Mutational analysis of an antibody Fv designed against a TfoX/Sxy family protein

The target was a TfoX/Sxy family protein from Algiphilus sp., or possibly one domain of it. The modelled site consisted mainly of strands and loops bearing aromatic, aliphatic and basic side chains.

Target sequence: MNADLQFAQLVADQLSEWAPIRPRRMFGGVGLFREGRMFALVYDGALYFKCNAQNAAAFDAVQAPAFCYHRQGRTIALSYRQAPEAAIDDADDLRGWADHAWRAALSKSHDTN

Starting Fv: VH: QVQLVQSGAEVKKPGASVKVSCKASGYTFGLDAINWVRQATGQGLEWMGGMLPVFDHKGYAQKFQGRVTMTTNTAISTAYMELSSLRSEDTAVYYCVRLTSFLTDEYYPPALDPWGQGTLVTVSS VL: QSVLTQPPSASGTPGQRVTISCSGSSSNIGSYEVSWYQQLPGTAPKLLIYSNNKRASGVPDRFSGSKSGTSASLAIGGLQSEDEADYYCAADDNTFDDRWVFGGGTRLTVL

Folding the sequences together gives this model.
Amino acid sequence: MNADLQFAQLVADQLSEWAPIRPRRMFGGVGLFREGRMFALVYDGALYFKCNAQNAAAFDAVQAPAFCYHRQGRTIALSYRQAPEAAIDDADDLRGWADHAWRAALSKSHDTN
Amino acid sequence: QVQLVQSGAEVKKPGASVKVSCKASGYTFGLDAINWVRQATGQGLEWMGGMLPVFDHKGYAQKFQGRVTMTTNTAISTAYMELSSLRSEDTAVYYCVRLTSFLTDEYYPPALDPWGQGTLVTVSS
Amino acid sequence: QSVLTQPPSASGTPGQRVTISCSGSSSNIGSYEVSWYQQLPGTAPKLLIYSNNKRASGVPDRFSGSKSGTSASLAIGGLQSEDEADYYCAADDNTFDDRWVFGGGTRLTVL
Repeated sequence: MNADLQFAQLVADQLSEWAPIRPRRMFGGVGLFREGRMFALVYDGALYFKCNAQNAAAFDAVQAPAFCYHRQGRTIALSYRQAPEAAIDDADDLRGWADHAWRAALSKSHDTN
Repeated sequence: QVQLVQSGAEVKKPGASVKVSCKASGYTFGLDAINWVRQATGQGLEWMGGMLPVFDHKGYAQKFQGRVTMTTNTAISTAYMELSSLRSEDTAVYYCVRLTSFLTDEYYPPALDPWGQGTLVTVSS
Repeated sequence: QSVLTQPPSASGTPGQRVTISCSGSSSNIGSYEVSWYQQLPGTAPKLLIYSNNKRASGVPDRFSGSKSGTSASLAIGGLQSEDEADYYCAADDNTFDDRWVFGGGTRLTVL
């Protein structure tokens, strides 16, 4: 019934040795939170990690799609990139991607003050 | 900077429907959920539901299931709330309000900001 | 549905400190951040505090928020006559998808 929530919970379980992760429903998607900050998103069966200039090249190297919003006549790419499918099956690889996403989430917080 | 401007007051008879509009400006429409909250005279705030266009998702409070429809027209950055089968107890001020999103570079924990100015809907015979 | 509990009224005199409590459950305040809203007579609510204890833009330092367990508190120090308003706490609630819950509101009178 809540397939994305179940997937998000599996991802959180895979990341449990890295950090306590809280999945949270948000109008059709599921955010993944560490210490109250969102670093990842599950939507429509796919996992996306927050990106910034420091981690974008890694996602570009595997041609990971950005999460996009299609507004009539325009496509807006958000600062989230799809995780490589292989990373989902490998807990060590997944933690590496999650750590880069977490660093991206932290850099935004420092910029606001 | 972010503003929500609502349509004007309405007077309706019981059994009719009302459709309130909420025009947004100052942000990329569709990336933050628009929520609807009502307040009867002298009463508290009551969440009615919300919609997040980027996920094409709507959530309605159980009390309003079957009577409320929330839609958008993204070309003009406008959200709508329609309430049908009106009763006298539906007399209230109806607010649209933005729920801040996790999806932008400006992510913060969610809050309801800003609020529209409110639309008084009076249901009387 | 799930209703956060606030005292229906509070009062103080200019210069005093007033606190307004907000009691919830593990499904809302225990799991999610609390926000507070000020509603002056005849106006829309306005965001005052978000993320439990952070002030919205333009909110004076005399407003502060806190959260402990399933309860939250709004404190207003240096009370002024313009602080006379209704105050609401709010939080997300994990009982149903996408649901927000509000407290019943506290009417603050400045004597």

Binder residues are labelled HC (heavy chain) or LC (light chain), and unlabelled residues belong to the target. Numbering is sequential along each chain. All structures were computed, so every effect on binding is a prediction rather than a measurement. Each mutant was built on and compared with the best design so far, termed the incumbent.

(1) HC Phe29→Tyr with HC Asn35→His was evaluated for its effect on binding, and the prediction was neutral. In CDR-H1, HC His35 rested against Phe27, which the asparagine had only grazed. HC Tyr29 lacked the earlier backbone hydrogen bond to Tyr69, and framework hydrogen bonds to Arg71 disappeared. Gain and loss may have cancelled, and the starting design was retained.

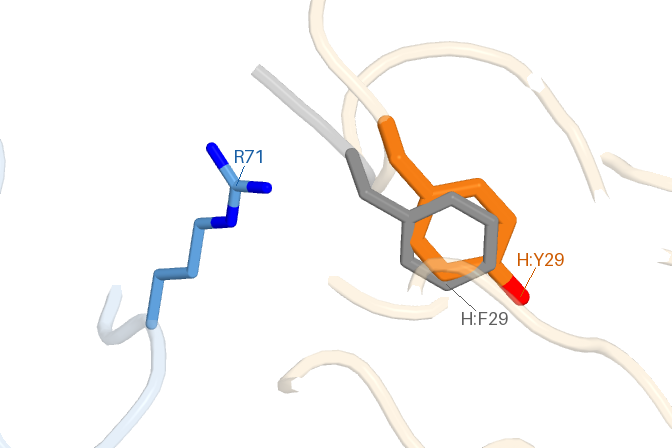
HC Phe29→Tyr beside Arg71, with the old side chain gray, the new one orange and the target blue. Here and below, any dashes link polar atoms that lie close in one sampled model; the description keeps to bonds found in a majority of the models.

(2) The next mutant combined HC Val54→His, LC Ser31→Thr and LC Asp98→Val, which were predicted to worsen binding greatly. HC Val54 had lain against Phe67 and Tyr69, while LC Ser31 and LC Asp98 had formed hydrogen bonds with Arg22 and Phe27, respectively. The mutant could not be placed reliably, leaving the cause unresolved, and was discarded.

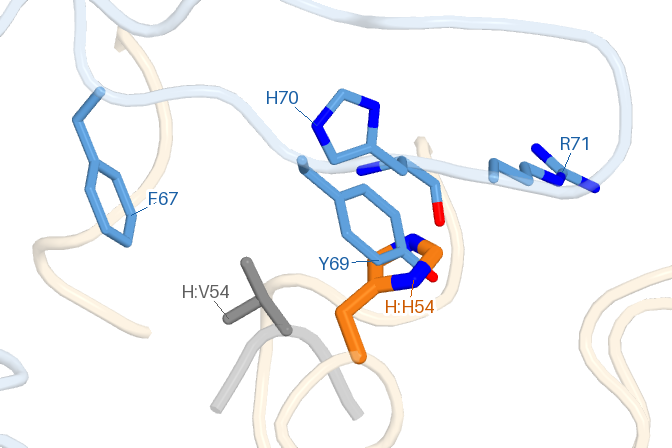
HC Val54→His, superimposed on the earlier pose, near Phe67 and Tyr69.

(3) The binder with HC Lys58→Thr, HC Glu106→Ser and LC Asp98→Ser was a stronger predicted hit than the incumbent. In CDR-H3, HC Glu106 had scarcely reached Lys108, whereas the serine formed a main-chain hydrogen bond with Met38. HC Leu103 also gained Met26, suggesting a better-seated loop, although HC Phe102 lost its bond to Tyr80. HC Thr58 and LC Ser98 made only marginal contacts, the latter without the aspartate's bond to Phe27. All three mutations were carried forward, with their separate contributions unknown.

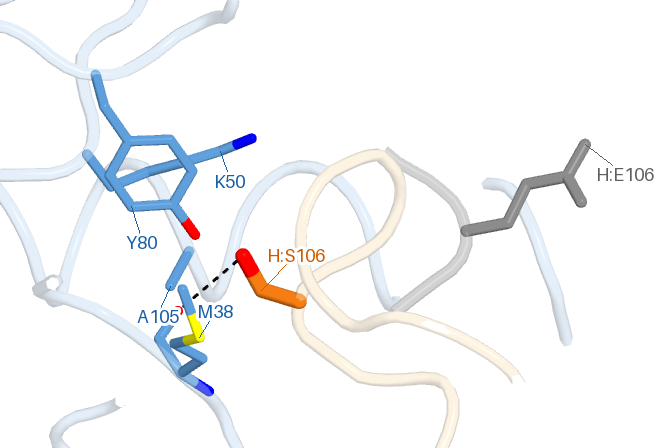
HC Glu106→Ser near Met38 and Tyr80, with the old binder superimposed on the new pose.

(4) Within the binder, HC Gly30→Met, HC Phe102→Leu and HC Ser106→Met did not appreciably alter predicted affinity. HC Met30 settled against Tyr69, but HC Leu102 lost the phenylalanine's contacts with Phe33 and Met38, and HC Met106 lost the main-chain bond. New packing, including HC Leu103 against Met38, may have compensated. The incumbent was kept.

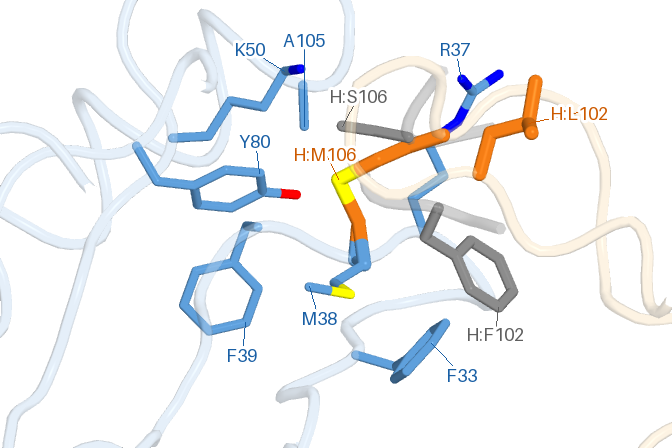
HC Ser106→Met and HC Phe102→Leu near Phe33, Met38 and Tyr80.

(5) The mutant carrying HC Asp32→His, HC His57→Lys and LC Ser31→Tyr was set against the incumbent, and its computed binding was superior. In CDR-L1, LC Tyr31 lay against Arg22 in place of a backbone hydrogen bond, plausibly because aromatic rings pair well with arginine. HC Lys57 preserved the contacts with Phe27 and Gly28, and HC residue 32 remained unengaged. Elsewhere, HC Asp105 gained a salt bridge with Lys50, HC Leu52 reached Met26, and LC Tyr32 bonded to the Pro23 backbone, while HC Val54 left Phe67. The three mutations were adopted together.

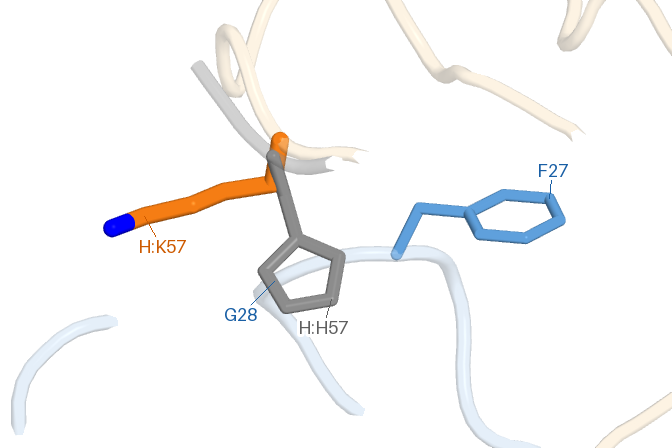
HC His57→Lys beside Phe27 and Gly28.

(6) HC Tyr107→Glu with LC Asp92→Ala was assessed for its effect on binding, and the prediction was unfavorable. HC Tyr107 had covered Gly36 and Arg37 and bonded to the Gly36 backbone, but glutamate found no stable partner. LC Ala92 could not maintain the salt bridge with Arg24. Either loss could have been responsible, and neither mutation was kept.

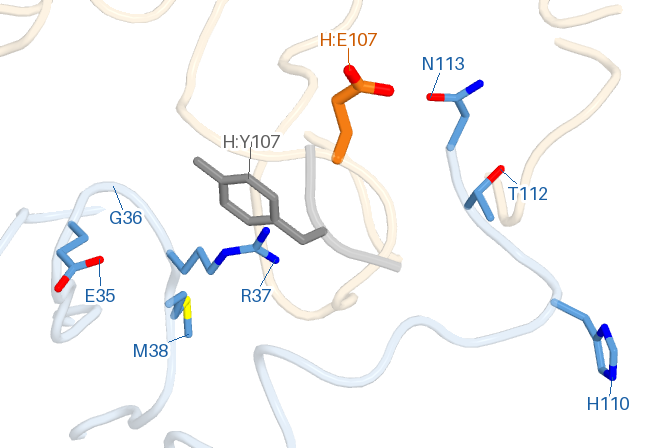
HC Tyr107→Glu near Gly36, Arg37 and His110.

(7) Next came HC Ser106→Asp, HC Tyr107→Arg and LC Asp97→Lys, which together worsened modelled binding. HC Arg107 still contacted Arg37, but lost the bond to Gly36 and brought like charges together. The other two positions went from glancing contacts to no steady ones. Repulsion may have contributed, and the incumbent stood.

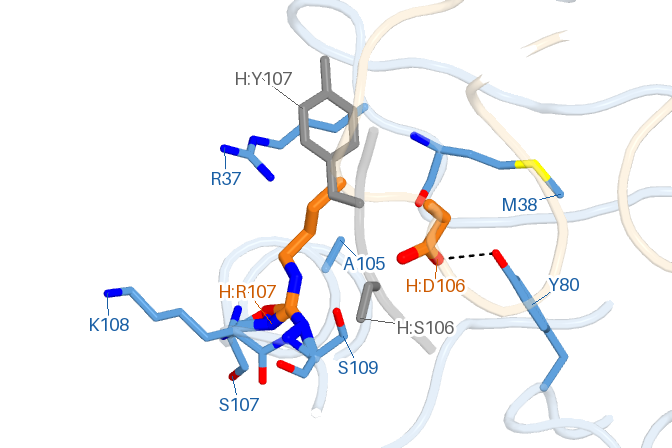
HC Tyr107→Arg and HC Ser106→Asp near Arg37, Met38 and Lys108.

(8) The binder with HC Leu52→Ile, HC Asp105→Ser and LC Ser98→Ala was a far weaker predicted hit than the incumbent. HC Ile52 retained Met26 and Phe27, and LC Ala98 also met Phe27. HC Ser105 bonded to the Ala105 backbone of the target but gave up the Lys50 salt bridge and the Ser79 hydrogen bond. Removal of the carboxylate was a plausible cause, though not tested alone. The set was dropped.

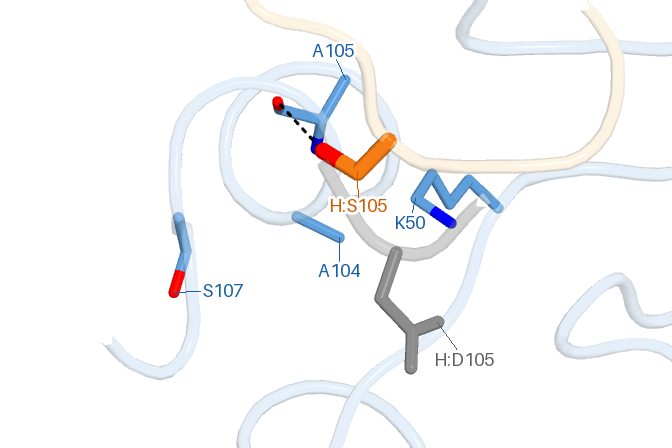
HC Asp105→Ser near target Lys50 and Ala105, with the old binder superimposed on the new pose.

(9) Introducing HC Phe55→Asp, HC Gly59→Gln and HC Ser106→Leu sharply decreased predicted affinity. HC Phe55, in CDR-H2, had occupied a largely nonpolar patch formed by Met26, Gly28, Gly29, Leu41, Tyr43 and Phe67. Aspartate instead bonded to Tyr43 and touched Tyr69 in a shifted pose, while the other new residues made little contact. A small charged group probably suited this patch poorly, and the mutant was set aside.

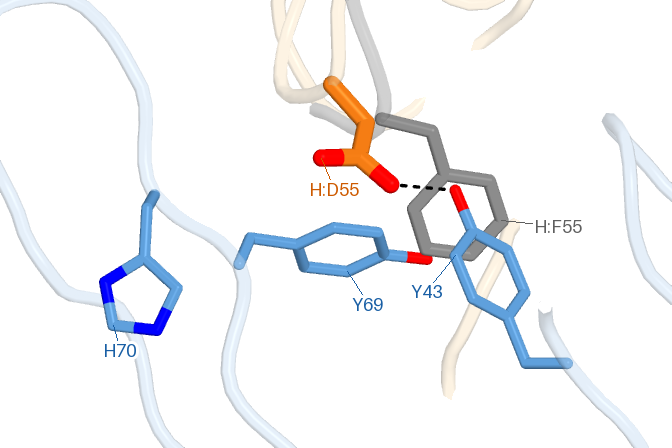
HC Phe55→Asp near Tyr43 and Tyr69, with the old binder superimposed on the new pose.

(10) The mutant carrying HC Leu52→Gln, HC Gly59→Lys and LC Tyr32→Asn was compared with the incumbent, and its modelled binding was markedly inferior. HC Gln52 kept Phe27 but lost Met26. LC Asn32 hydrogen-bonded to Arg24, replacing the tyrosine's packing there and its bond to Pro23. The lost packing may have outweighed a new contact between HC Lys59 and Phe27. Nothing was carried forward.

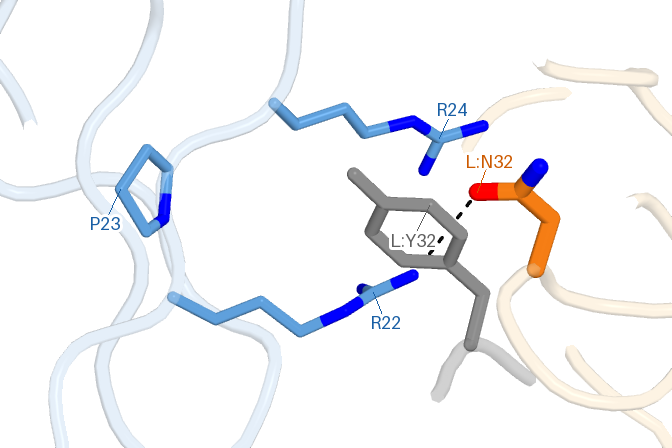
LC Tyr32→Asn beside Arg22, Pro23 and Arg24.

(11) HC Phe102→Arg with HC Asp105→Tyr was evaluated, and the predicted effect on binding was unfavorable. HC Phe102 had nestled among Arg24, Met26 and Phe33, where arginine made no lasting contact, perhaps being repelled by Arg24. HC Tyr105 exchanged Lys50, Ser79 and Lys108 for Asp111 and Thr112 as the pose moved. The pair was not retained.

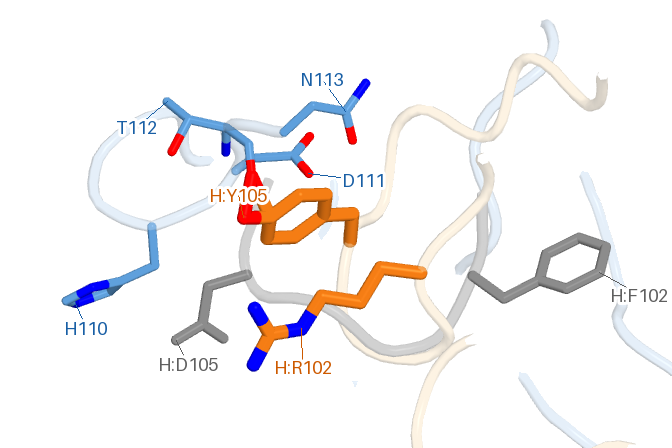
HC Asp105→Tyr and HC Phe102→Arg with Asp111 and Thr112, the old binder superimposed on the new pose.

(12) A further mutant paired HC Leu103→Asn with the reversion LC Ser98→Asp, which was predicted to worsen binding substantially. HC Leu103 had lain against Met26, Met38 and Leu78, and the similarly sized but polar asparagine held none of them. LC residue 98 only brushed Arg25 in either form. The contacts pointed to lost hydrophobic packing, although the reversion may also have mattered. Both mutations were discarded.

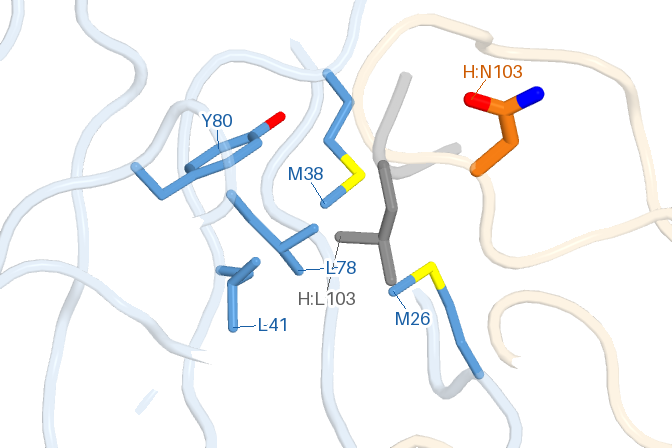
HC Leu103→Asn near Met26, Met38 and Leu78.

(13) The binder with HC Leu52→Phe, HC Val54→Thr and HC Phe55→Tyr was computed to be a much weaker hit than the incumbent. The original CDR-H2 residues had covered a surface running from Met26 and Phe27 to Phe67 and Tyr69. Added bulk or polarity might have disrupted that fit, but no dependable pose emerged to show it. The incumbent remained.

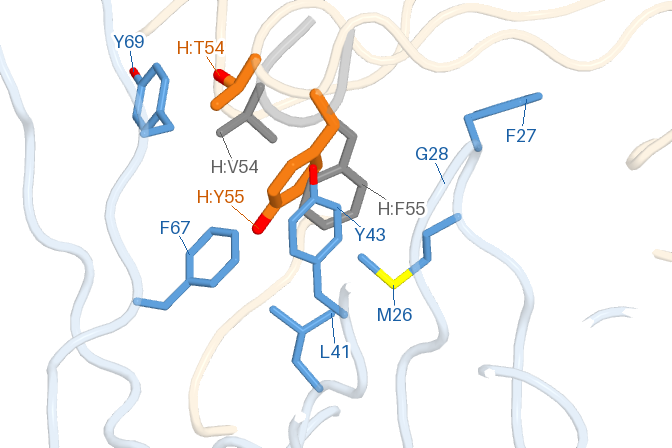
HC Phe55→Tyr and HC Val54→Thr, superimposed on the earlier pose, near Met26, Tyr43, Phe67 and Tyr69.

(14) Within the binder, HC Thr28→Ala, HC Ala33→Ile and LC Tyr31→Gly greatly decreased expected affinity. LC Gly31 offered Arg22 a backbone hydrogen bond in place of ring packing, and the salt bridge from HC Asp105 to Lys50 disappeared. HC Ile33 still met Phe27, possibly crowding it, and HC Ala28 lost only a faint contact with Tyr69. These effects could not be separated, and the set was dropped.

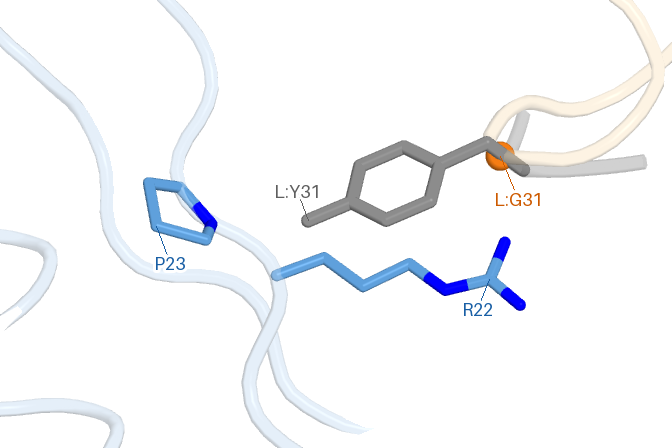
LC Tyr31→Gly beside Arg22 and Pro23.

(15) The mutant carrying HC Gly30→Thr and HC Asn35→Phe was set against the incumbent, and its predicted binding was superior. HC Phe35 lay against Phe27, which asparagine had hardly reached, while HC Trp47 lost its contact there. HC Thr30 skimmed Tyr69 and Arg71, and LC Asp97 gained a hydrogen bond to the Phe27 backbone. Aromatic packing may have helped. Histidine had made the same contact in mutant 1 without net benefit, but it was more polar and accompanied by a different mutation. Both mutations were adopted.

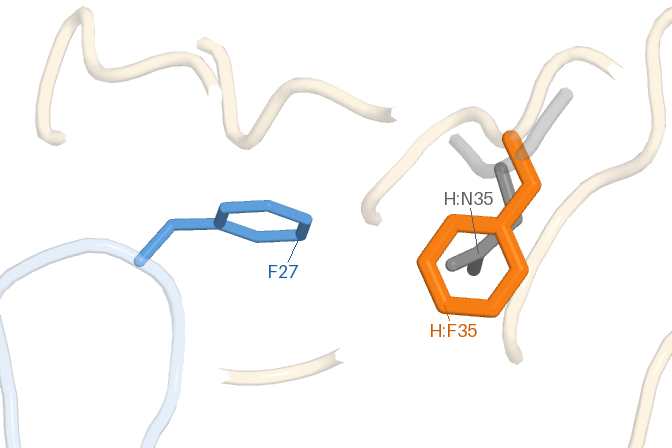
HC Asn35→Phe beside Phe27.

Mutant 15 was the best design overall: VH: QVQLVQSGAEVKKPGASVKVSCKASGYTFTLHAIFWVRQATGQGLEWMGGMLPVFDKTGYAQKFQGRVTMTTNTAISTAYMELSSLRSEDTAVYYCVRLTSFLTDSYYPPALDPWGQGTLVTVSS VL: QSVLTQPPSASGTPGQRVTISCSGSSSNIGYYEVSWYQQLPGTAPKLLIYSNNKRASGVPDRFSGSKSGTSASLAIGGLQSEDEADYYCAADDNTFDSRWVFGGGTRLTVL

It carried HC Gly30→Thr, HC Asp32→His, HC Asn35→Phe, HC His57→Lys, HC Lys58→Thr, HC Glu106→Ser, LC Ser31→Tyr and LC Asp98→Ser. Its predicted binding was far better than that of the starting Fv, with moderate confidence in the modelled interface.

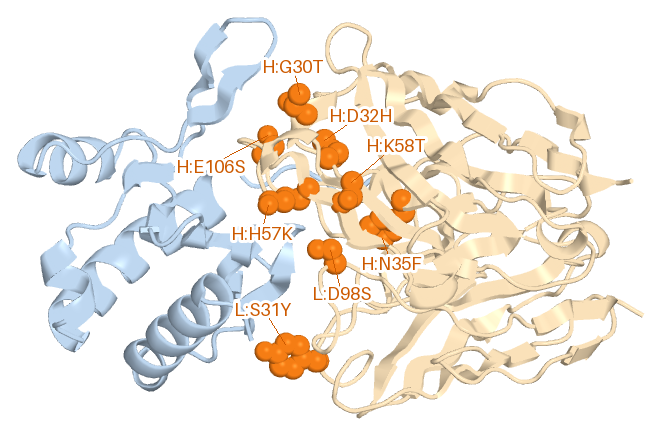
The final complex, with the target pale blue, the binder pale orange and side chains differing from the start as orange spheres.

Because mutations were always combined, preferences at single positions remained inferences. The predictions favored nonpolar packing around Met26 and Phe27, supplied by HC Ala33, HC Phe35, HC Leu52 and HC Phe55, with HC Val54 on Tyr69. In CDR-H3, they favored hydrophobic HC Leu103 against Met38 and Leu41, acidic HC Asp105 near Lys50 and Ser79, and aromatic HC Tyr107 over Gly36 and Arg37. HC residue 102 appeared to accept phenylalanine or leucine. Along the basic strand from Arg22 to Arg25, they favored aromatic LC Tyr31 and LC Tyr32 and acidic LC Asp92 and LC Asp97, with small, polar LC Ser98 bonding to the target backbone. The changes to avoid were polar substitutions at the hydrophobic CDR-H2 positions or HC Leu103, removal of these tyrosines or carboxylates, and positive charge in CDR-H3 beside the target's arginines.